Engineer: A phenylalanine stands out at this site, on a helix beside glycines. The target is a phage gateway protein from the Azotobacter group, perhaps one domain of it, and the binder is a 68-residue minibinder. The sequences are:
Target: MTARELAILLRAQLIAGLARYGDTSTTVAQAYQQGQQGRMDAGLYFFTVTAHRHGWQARRHVYDPDADETVTEESQVIETTFQIFGLGPQAEDITHTAAMVCNSLFFVEGMRAGGAGVQRVGDVRNPIIQNDRGQFEGNPSFDLIVTTRQTRVDRRQAVERVEIRMGRV
Starting binder: DDDYDDFSEEELELLQKLMKRAMAAMAAANARGDEGEDGDDDEDEDREAAYENFRYMMRAIERHLRRR

In silico complex, binder last:
């Protein structure tokens, strides 16, 4: 599963989850996309904070006698942290609802179906800031940590002249 | 609902592929059958939630693909 596919899945599942809670009007979008200019409208937004690739992965080696090939399957787990935040006059309510959505079985099972494990839903943080007009605004956000798996398949001609070990010997 | 109107056809087709794969995997698991469940209602709640999500997503995706 690619980072683009994961972002698409997350956006779709957030929309579905909000709709299940009776909210079909909140905009859900990935923040900081190419071509974005000016202010963002009110809504729920997310962006990738980190994508962490784990060092060791599962490997499986099998011989395919029909093709006379050794097949190597490698699997790597990727841990992606998103920040999810609300903007606009309803930002705090929208953000808390989104956190409830991310903890729901509906969302967790939908993400799993798409190939993403929900690992952790962080607590909502809401630091209060003063904007350019001297007004106090909330800045509600939480982190969502998900896991995906990337699998690679490599096919190599079987080694004819040496003892069979994994790789070329 | 209509919240998926700004998804591209490619994005909707990707989501449909993911959901169909998940439905097939769940159907295969159910076909194997395991009547000795220990987890009371927890496993049934997970299946119900997954089915509910798949149904919602597939209906929404098909509705939007028909419009395009």
């Amino acid at each position: 599963m690619t980072a683009r596919e994961l972002a698409i899945l997350l956006r779709a599942q957030l929309i579905a989850g909000l709709a299940r809670y009776g909210d079909t009007s909140t905009t859900v979008a990935q923040a900081y996309q190419q071509g974005q200019q000016g202010r963002m409208d009110a809504g729920l937004y997310f962006f990738t904070v980190t994508a962490h690739r784990h060092g060791w992965q599962a490997r499986r080696h099998v011989y395919d006698p029909d093709a006379d090939e050794t097949v190597t399957e490698e699997s790597q787990v990727i841990e992606t942290t998103f920040q999810i935040f609300g903007l606009g006059p309803q930002a705090e309510d929208i953000t808390h609802t989104a956190a409830m959505v991310c903890n729901s079985l509906f969302f967790v099972e939908g993400m799993r179906a798409g190939g993403a494990g929900v690992q952790r839903v962080g607590d909502v943080r809401n630091p209060i800031i003063q904007n350019d007009r001297g007004q106090f605004e909330g800045n509600p956000s939480f982190d969502l940590i998900v896991t995906t798996r990337q699998t690679r398949v490599d096919r190599r001609q079987a080694v004819e002249r040496v003892e069979i070990r994994m790789g070329r010997v | 609902d209509d919240d998926y109107d700004d998804f591209s056809e490619e994005e909707l087709e990707l989501l449909q592929k993911l959901m169909k794969r998940a439905m097939a995997a769940m159907a295969a698991a159910n076909a194997r059958g395991d009547e000795g469940e220990d987890g009371d209602d927890d496993e049934d709640e997970d299946r119900e939630a997954a089915y509910e999500n798949f149904r919602y997503m597939m209906r929404a995706i098909e509705r939007h693909l028909r419009r395009r």
What surrounds that phenylalanine?

Analyst: It is the target's F106. Near it lie small residues such as A16 and G110, the positive R20 and the negative E109. Further along the site are I8, A12 and I15, with R4 and R11 adding positive charge. The binder covers this with an N-terminal loop and two helices. Structures and effects here are computed, not measured: each effect comes from how a structure prediction model scores the interface.

Engineer: The first design makes two substitutions, D3N in the binder's loop and L14I in its helix 1. D3 only grazes the target's I15 and T24, while L14 packs on E5. Is the pair expected to increase the affinity of the binder for the target?

Analyst: Yes, a large increase is expected, and both substitutions enter the template. The side chain of N3 hydrogen-bonds to the backbone of the target's T26, and I14 packs on I8. Isoleucine probably suits greasy I8 better than leucine suited charged E5, but the pair can't be separated.

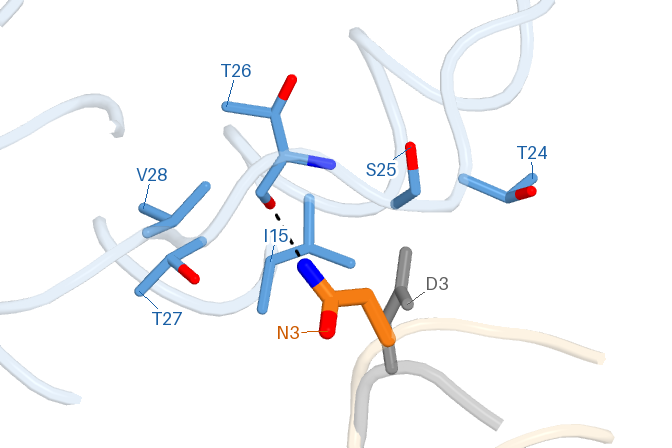
Close-up of D3N, with the old side chain in gray, the new one in orange and target residues I15, T24, S25, T26, T27 and V28 in blue. These views use one predicted model apiece and draw its polar contacts as dashes; the discussion ignores those that don't recur across predictions.

Engineer: Next is D6G, in the binder's loop. D6 sits near the target's R11 with only slight contact. Should I prioritize it when choosing which binders to make?

Analyst: No, deprioritize it; predicted binding falls sharply, and the template stands. The backbone of G6 does hydrogen-bond to R11, but glycine has no negative side chain to offer that positive residue, which may be the cost.

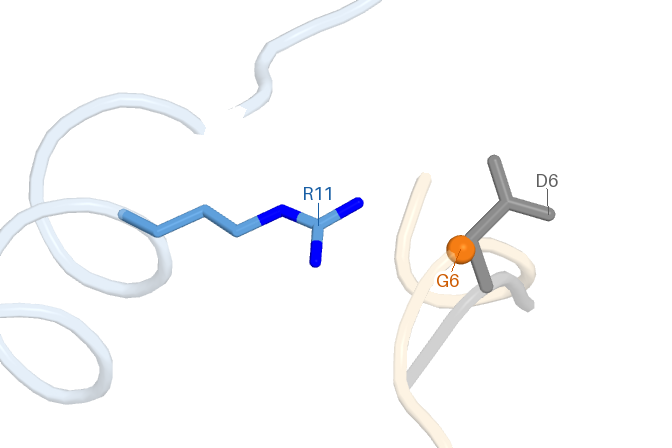
Close-up of D6G beside the target's R11.

Engineer: F7Y stays in the loop. F7 packs on the target's R11, A12 and I15. I'm worried this substitution might wreck binding. Should I be?

Analyst: Yes, binding is predicted to worsen by a wide margin, so F7 stays. Y7 gains hydrogen bonds to the backbone of I8 and A12 but keeps only the packing on R11. The likely problem is a polar hydroxyl brought into a largely greasy spot.

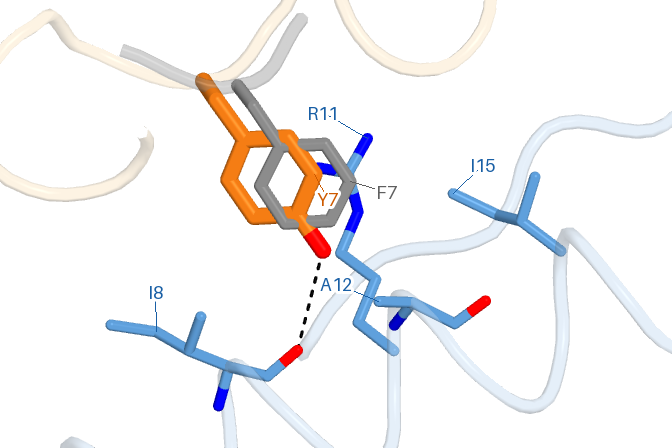
Close-up of F7Y with the target's I8, R11, A12 and I15.

Engineer: This design pairs E52D with N53Q, both in helix 2. E52 forms a salt bridge with the target's R20 and packs on F106. N53 hydrogen-bonds to Q13 and to the backbone of F106, and packs on F106 and G110. Is the pair expected to increase the affinity of the binder?

Analyst: No; a large decrease is expected, and the template is unchanged. D52 barely reaches R20. Q53 keeps the bond to Q13 and packs on A16 and F106, but loses the bond to the F106 backbone. Aspartate is shorter than glutamate, which may explain the lost salt bridge; the two effects remain entangled.

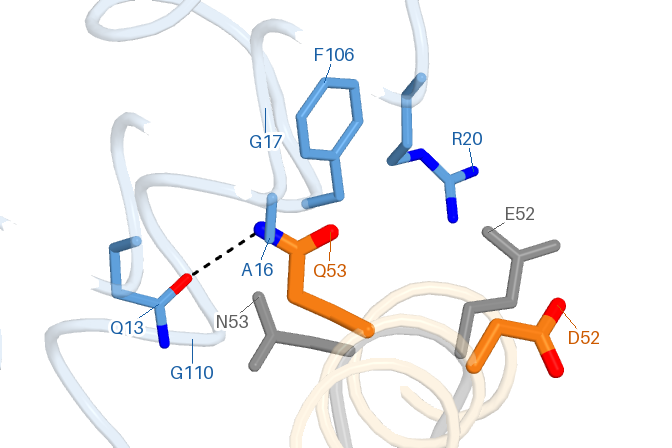
Close-up of E52D and N53Q with the target's Q13, A16, G17, R20, F106 and G110.

Engineer: N3W in the loop comes with E11S in helix 1. N3 holds the backbone of the target's T26, and E11 packs on I8. Should I prioritize this design?

Analyst: No, deprioritize it; predicted binding falls far below the template's, which is kept. W3 packs on I15 without the bond to T26, and the binder's Y4 loses its listed contacts with A12 and I15. S11 still packs on I8. Bulky tryptophan may disturb the loop, though E11S could contribute.

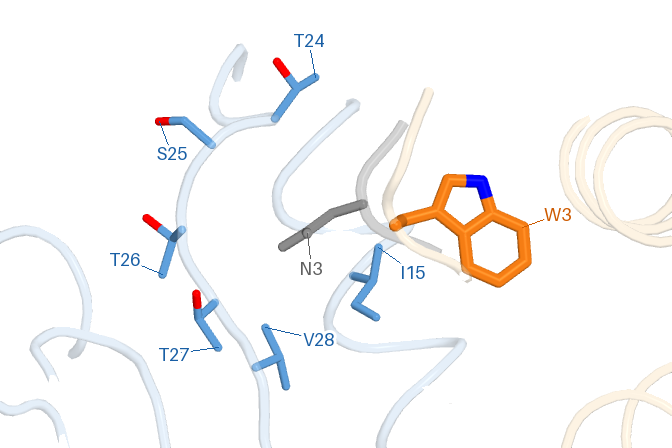
Close-up of N3W with the target's I15, T24, S25, T26, T27 and V28.

Engineer: Y56A is a single substitution in helix 2. Y56 packs on the target's A16 and A19. I'm worried it might wreck binding. Should I be?

Analyst: Yes, binding is predicted to worsen greatly, and Y56 stays in the template. A56 makes no lasting contact with the target. The simplest inference is that alanine is too small to replace the tyrosine's broad aromatic surface.

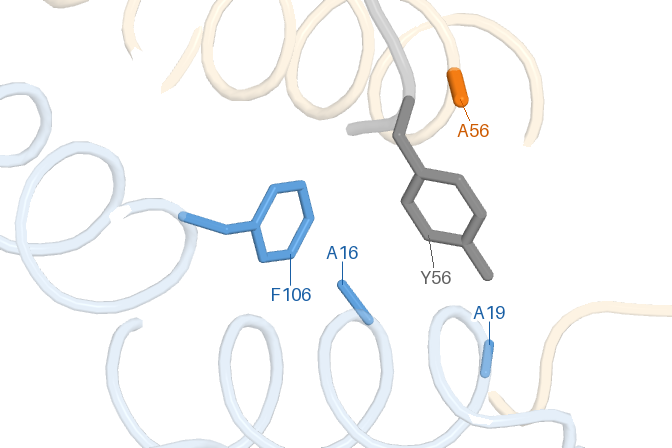
Close-up of Y56A with the target's A16, A19 and F106.

Engineer: D6G returns, now with L15A in helix 1. D6 lies near the target's R11, and L15 packs on L9 and A12. Is this design expected to increase the affinity of the binder?

Analyst: No; a plain decrease is expected, and neither substitution is kept. G6 still only brushes R11, and A15 scarcely meets I8. Lost greasy surface at position 15 may matter, but D6G was already unfavorable alone.

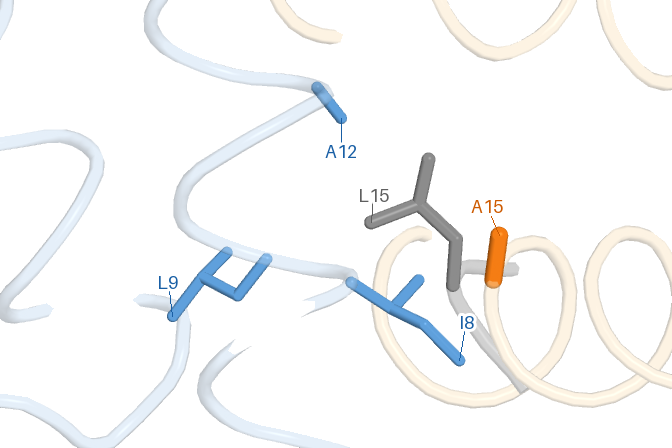
Close-up of L15A with the target's I8, L9 and A12.

Engineer: D1G at the start of the loop joins E52L in helix 2. D1 has a slight contact with the target's T24, while E52 has its salt bridge to R20 and packs on F106. Should I prioritize the pair?

Analyst: No, deprioritize it; predicted binding drops a long way, and the template holds. Neither G1 nor L52 keeps a steady contact. Leucine carries no charge to pair with R20, a likely reason, though D1G came along with it.

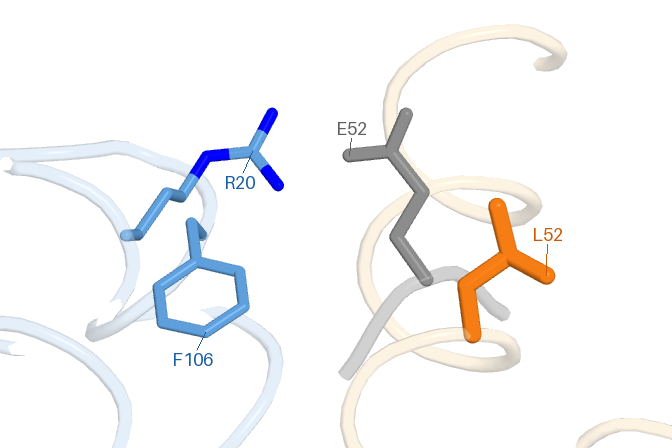
Close-up of E52L with the target's R20 and F106.

Engineer: D2Q in the loop is combined with L15R in helix 1. D2 just touches the target's T24, and L15 packs on L9 and A12. I'm worried this might wreck binding. Should I be?

Analyst: Yes, binding is predicted to worsen severely, so the template remains. The model doesn't place this binder reliably, so no new contacts can be read from it. A positive arginine facing greasy I8 and L9 is a plausible culprit, but D2Q isn't excluded.

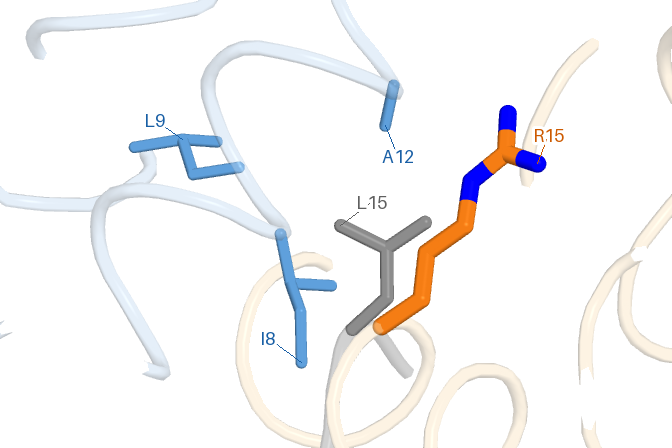
Close-up of L15R with the target's I8, L9 and A12.

Engineer: I14L in helix 1 comes with N53H in helix 2. I14 packs on the target's I8. N53 bonds to Q13 and to the F106 backbone, and packs on F106 and G110. Is the pair expected to increase affinity?

Analyst: No; a large decrease is expected, and both old residues stay. L14 packs on E5 and I8. H53 keeps the bond to Q13 and packs on A16 and F106, but not the bond to the F106 backbone. That loss may weigh most, though the pair doesn't prove it.

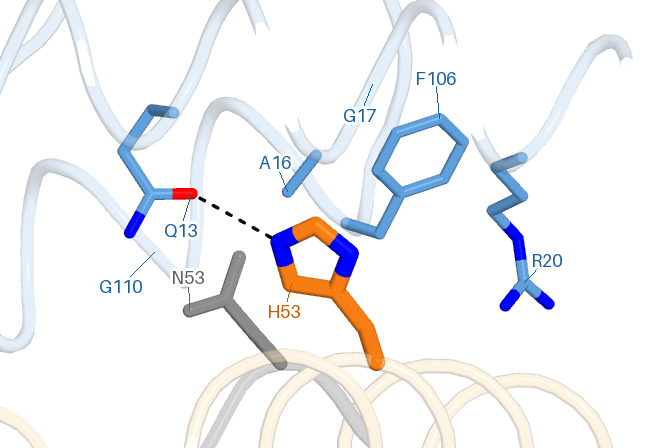
Close-up of N53H with the target's Q13, A16, G17, R20, F106 and G110.

Engineer: N3S and Y4M are neighbors in the loop. N3 bonds to the backbone of the target's T26; Y4 bonds to the backbone of A12 and packs on A12 and I15. Should I prioritize this design?

Analyst: No, deprioritize it; predicted binding falls plainly, and the template is retained. S3 packs on I15, and M4 still packs on A12 and I15. Both hydrogen bonds to the target's backbone are gone, a likely shared cause.

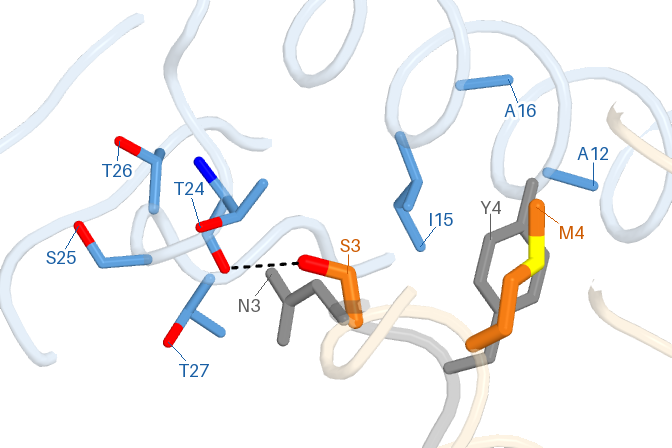
Close-up of N3S and Y4M with the target's A12, I15, A16, T24, S25, T26 and T27.

Engineer: M57I is a single substitution in helix 2, where M57 packs on the target's A12. I'm worried it might wreck binding. Should I be?

Analyst: No, it should enhance it: a plain gain is predicted, and I57 joins the template. I57 packs on A16 instead of A12. The position stays greasy, and a more compact side chain may suit a small alanine.

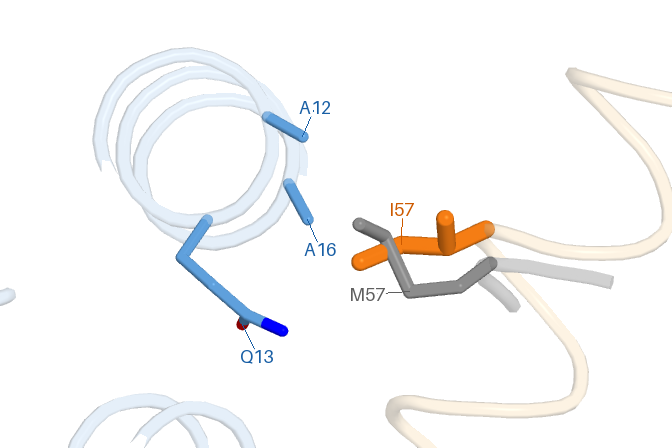
Close-up of M57I with the target's A12, Q13 and A16.

Engineer: F7L in the loop comes with A49I in helix 2. F7 packs on the target's R11, A12 and I15, and A49 packs on L105. Is the pair expected to increase affinity?

Analyst: No; no real change is expected, so the template stays as it is. L7 packs only on R11, while I49 packs on L105 and F106. Less surface at one position may be offset by more at the other, but the pair can't show that.

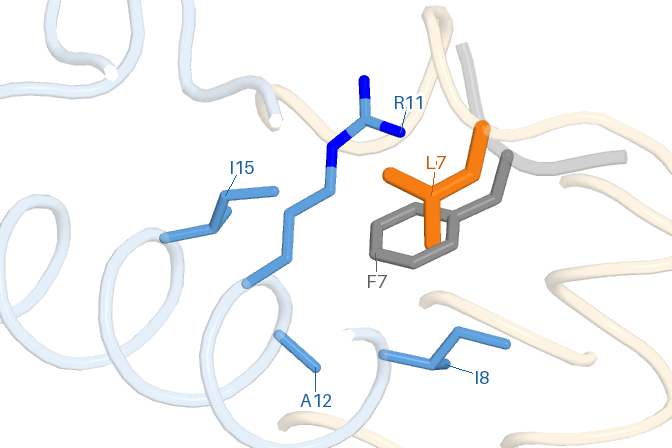
Close-up of F7L with the target's I8, R11, A12 and I15.

Engineer: M19H sits in helix 1, where M19 lightly touches the target's L9 and Q13. Should I prioritize it?

Analyst: No, deprioritize it; predicted binding is plainly lower, and M19 stays. H19 hydrogen-bonds to Q13, yet the binder's F54 no longer packs on A113, nor I57 on A16. A polar ring may fit poorly among these greasy contacts.

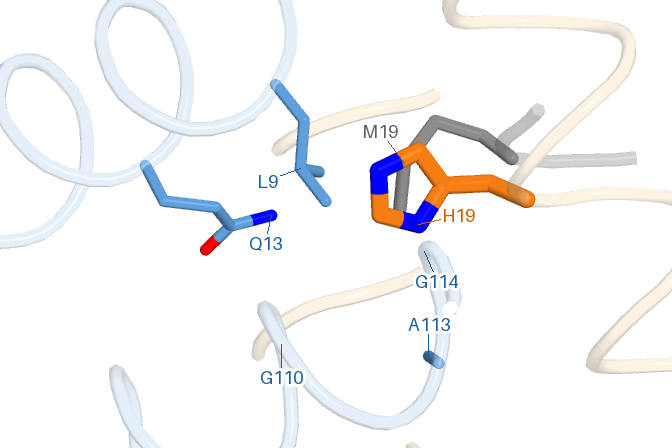
Close-up of M19H with the target's L9, Q13, G110, A113 and G114.

Engineer: L15A now stands alone in helix 1. L15 packs on the target's I8, L9 and A12. I'm worried it might wreck binding. Should I be?

Analyst: Yes, binding is predicted to worsen by a large margin, and L15 is kept. A15 hardly reaches I8. With no other substitution involved, the loss belongs to this position, probably because alanine offers too little greasy surface.

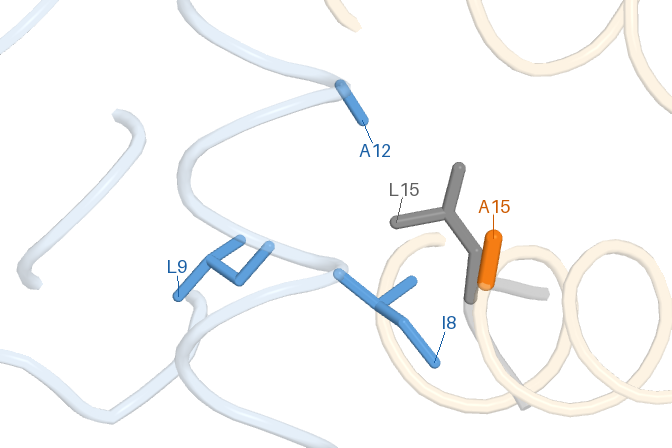
Close-up of L15A, made alone, with the target's I8, L9 and A12.

Engineer: D46K and F54V are both in helix 2. D46 packs on the target's E109 despite their like charges, and F54 packs on A113. Is the pair expected to increase affinity?

Analyst: Yes, a plain increase is expected, and both enter the template. K46 packs on E109, while V54 only lightly meets A113. Replacing a repelling charge with an attracting one is the likely benefit, though F54V can't be ruled out as a contributor.

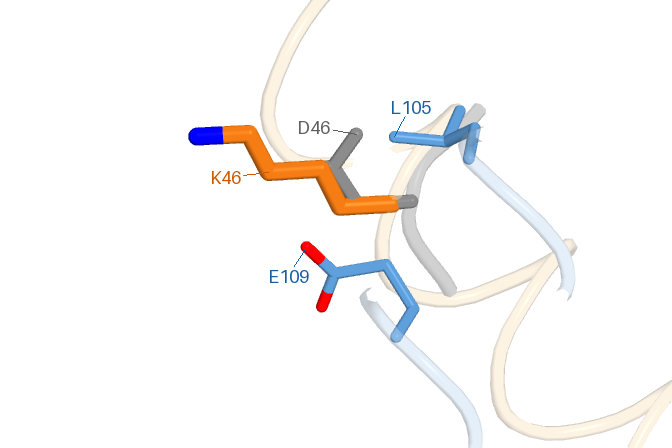
Close-up of D46K with the target's L105 and E109.

Engineer: Which design is best overall, and what does this target want from a binder?

Analyst: This last template is the best, predicted to bind far better than the start. It carries D3N, L14I, D46K, F54V and M57I.
Final binder: DDNYDDFSEEELEILQKLMKRAMAAMAAANARGDEGEDGDDDEDEKREAAYENVRYIMRAIERHLRRR

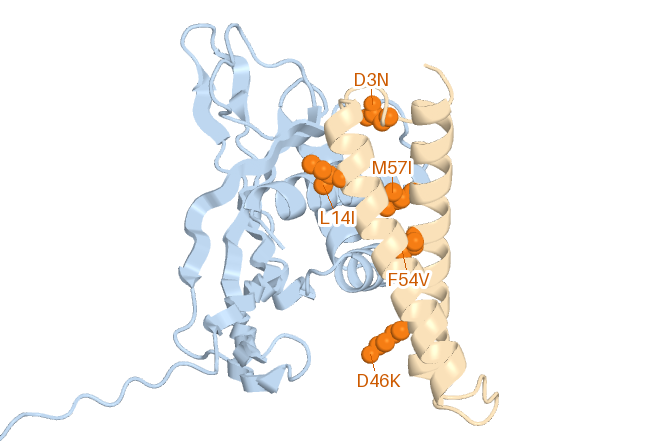
The whole final complex, with the target in pale blue, the binder in pale orange and the side chains that differ from the start as orange spheres.

Analyst: The predictions favor a large greasy side chain at position 15, against the target's I8 and A12, and an aromatic one at 56, against A16; alanine fails alone at both. Position 7 favors phenylalanine over tyrosine, while leucine looks tolerable, though it was tried only with A49I. Isoleucine is favored at 57, and methionine over histidine at 19.

Polar contacts need more caution. N3, Y4 and N53 hydrogen-bond to the target's backbone, and every design that loses one of those side chains scores worse, but always with a second substitution present. E52 likewise appears valuable for R20. Lysine at 46 makes sense facing E109, and isoleucine at 14 facing I8, though neither was isolated.

What the predictions advise against is glycine at 6, shrinking L15 or Y56, and adding a hydroxyl at 7. Arginine at 15 also looks risky. New hydrogen bonds don't guarantee a gain: Y7 and H19 both form them and still score worse. Whether any of these designs really binds remains unknown.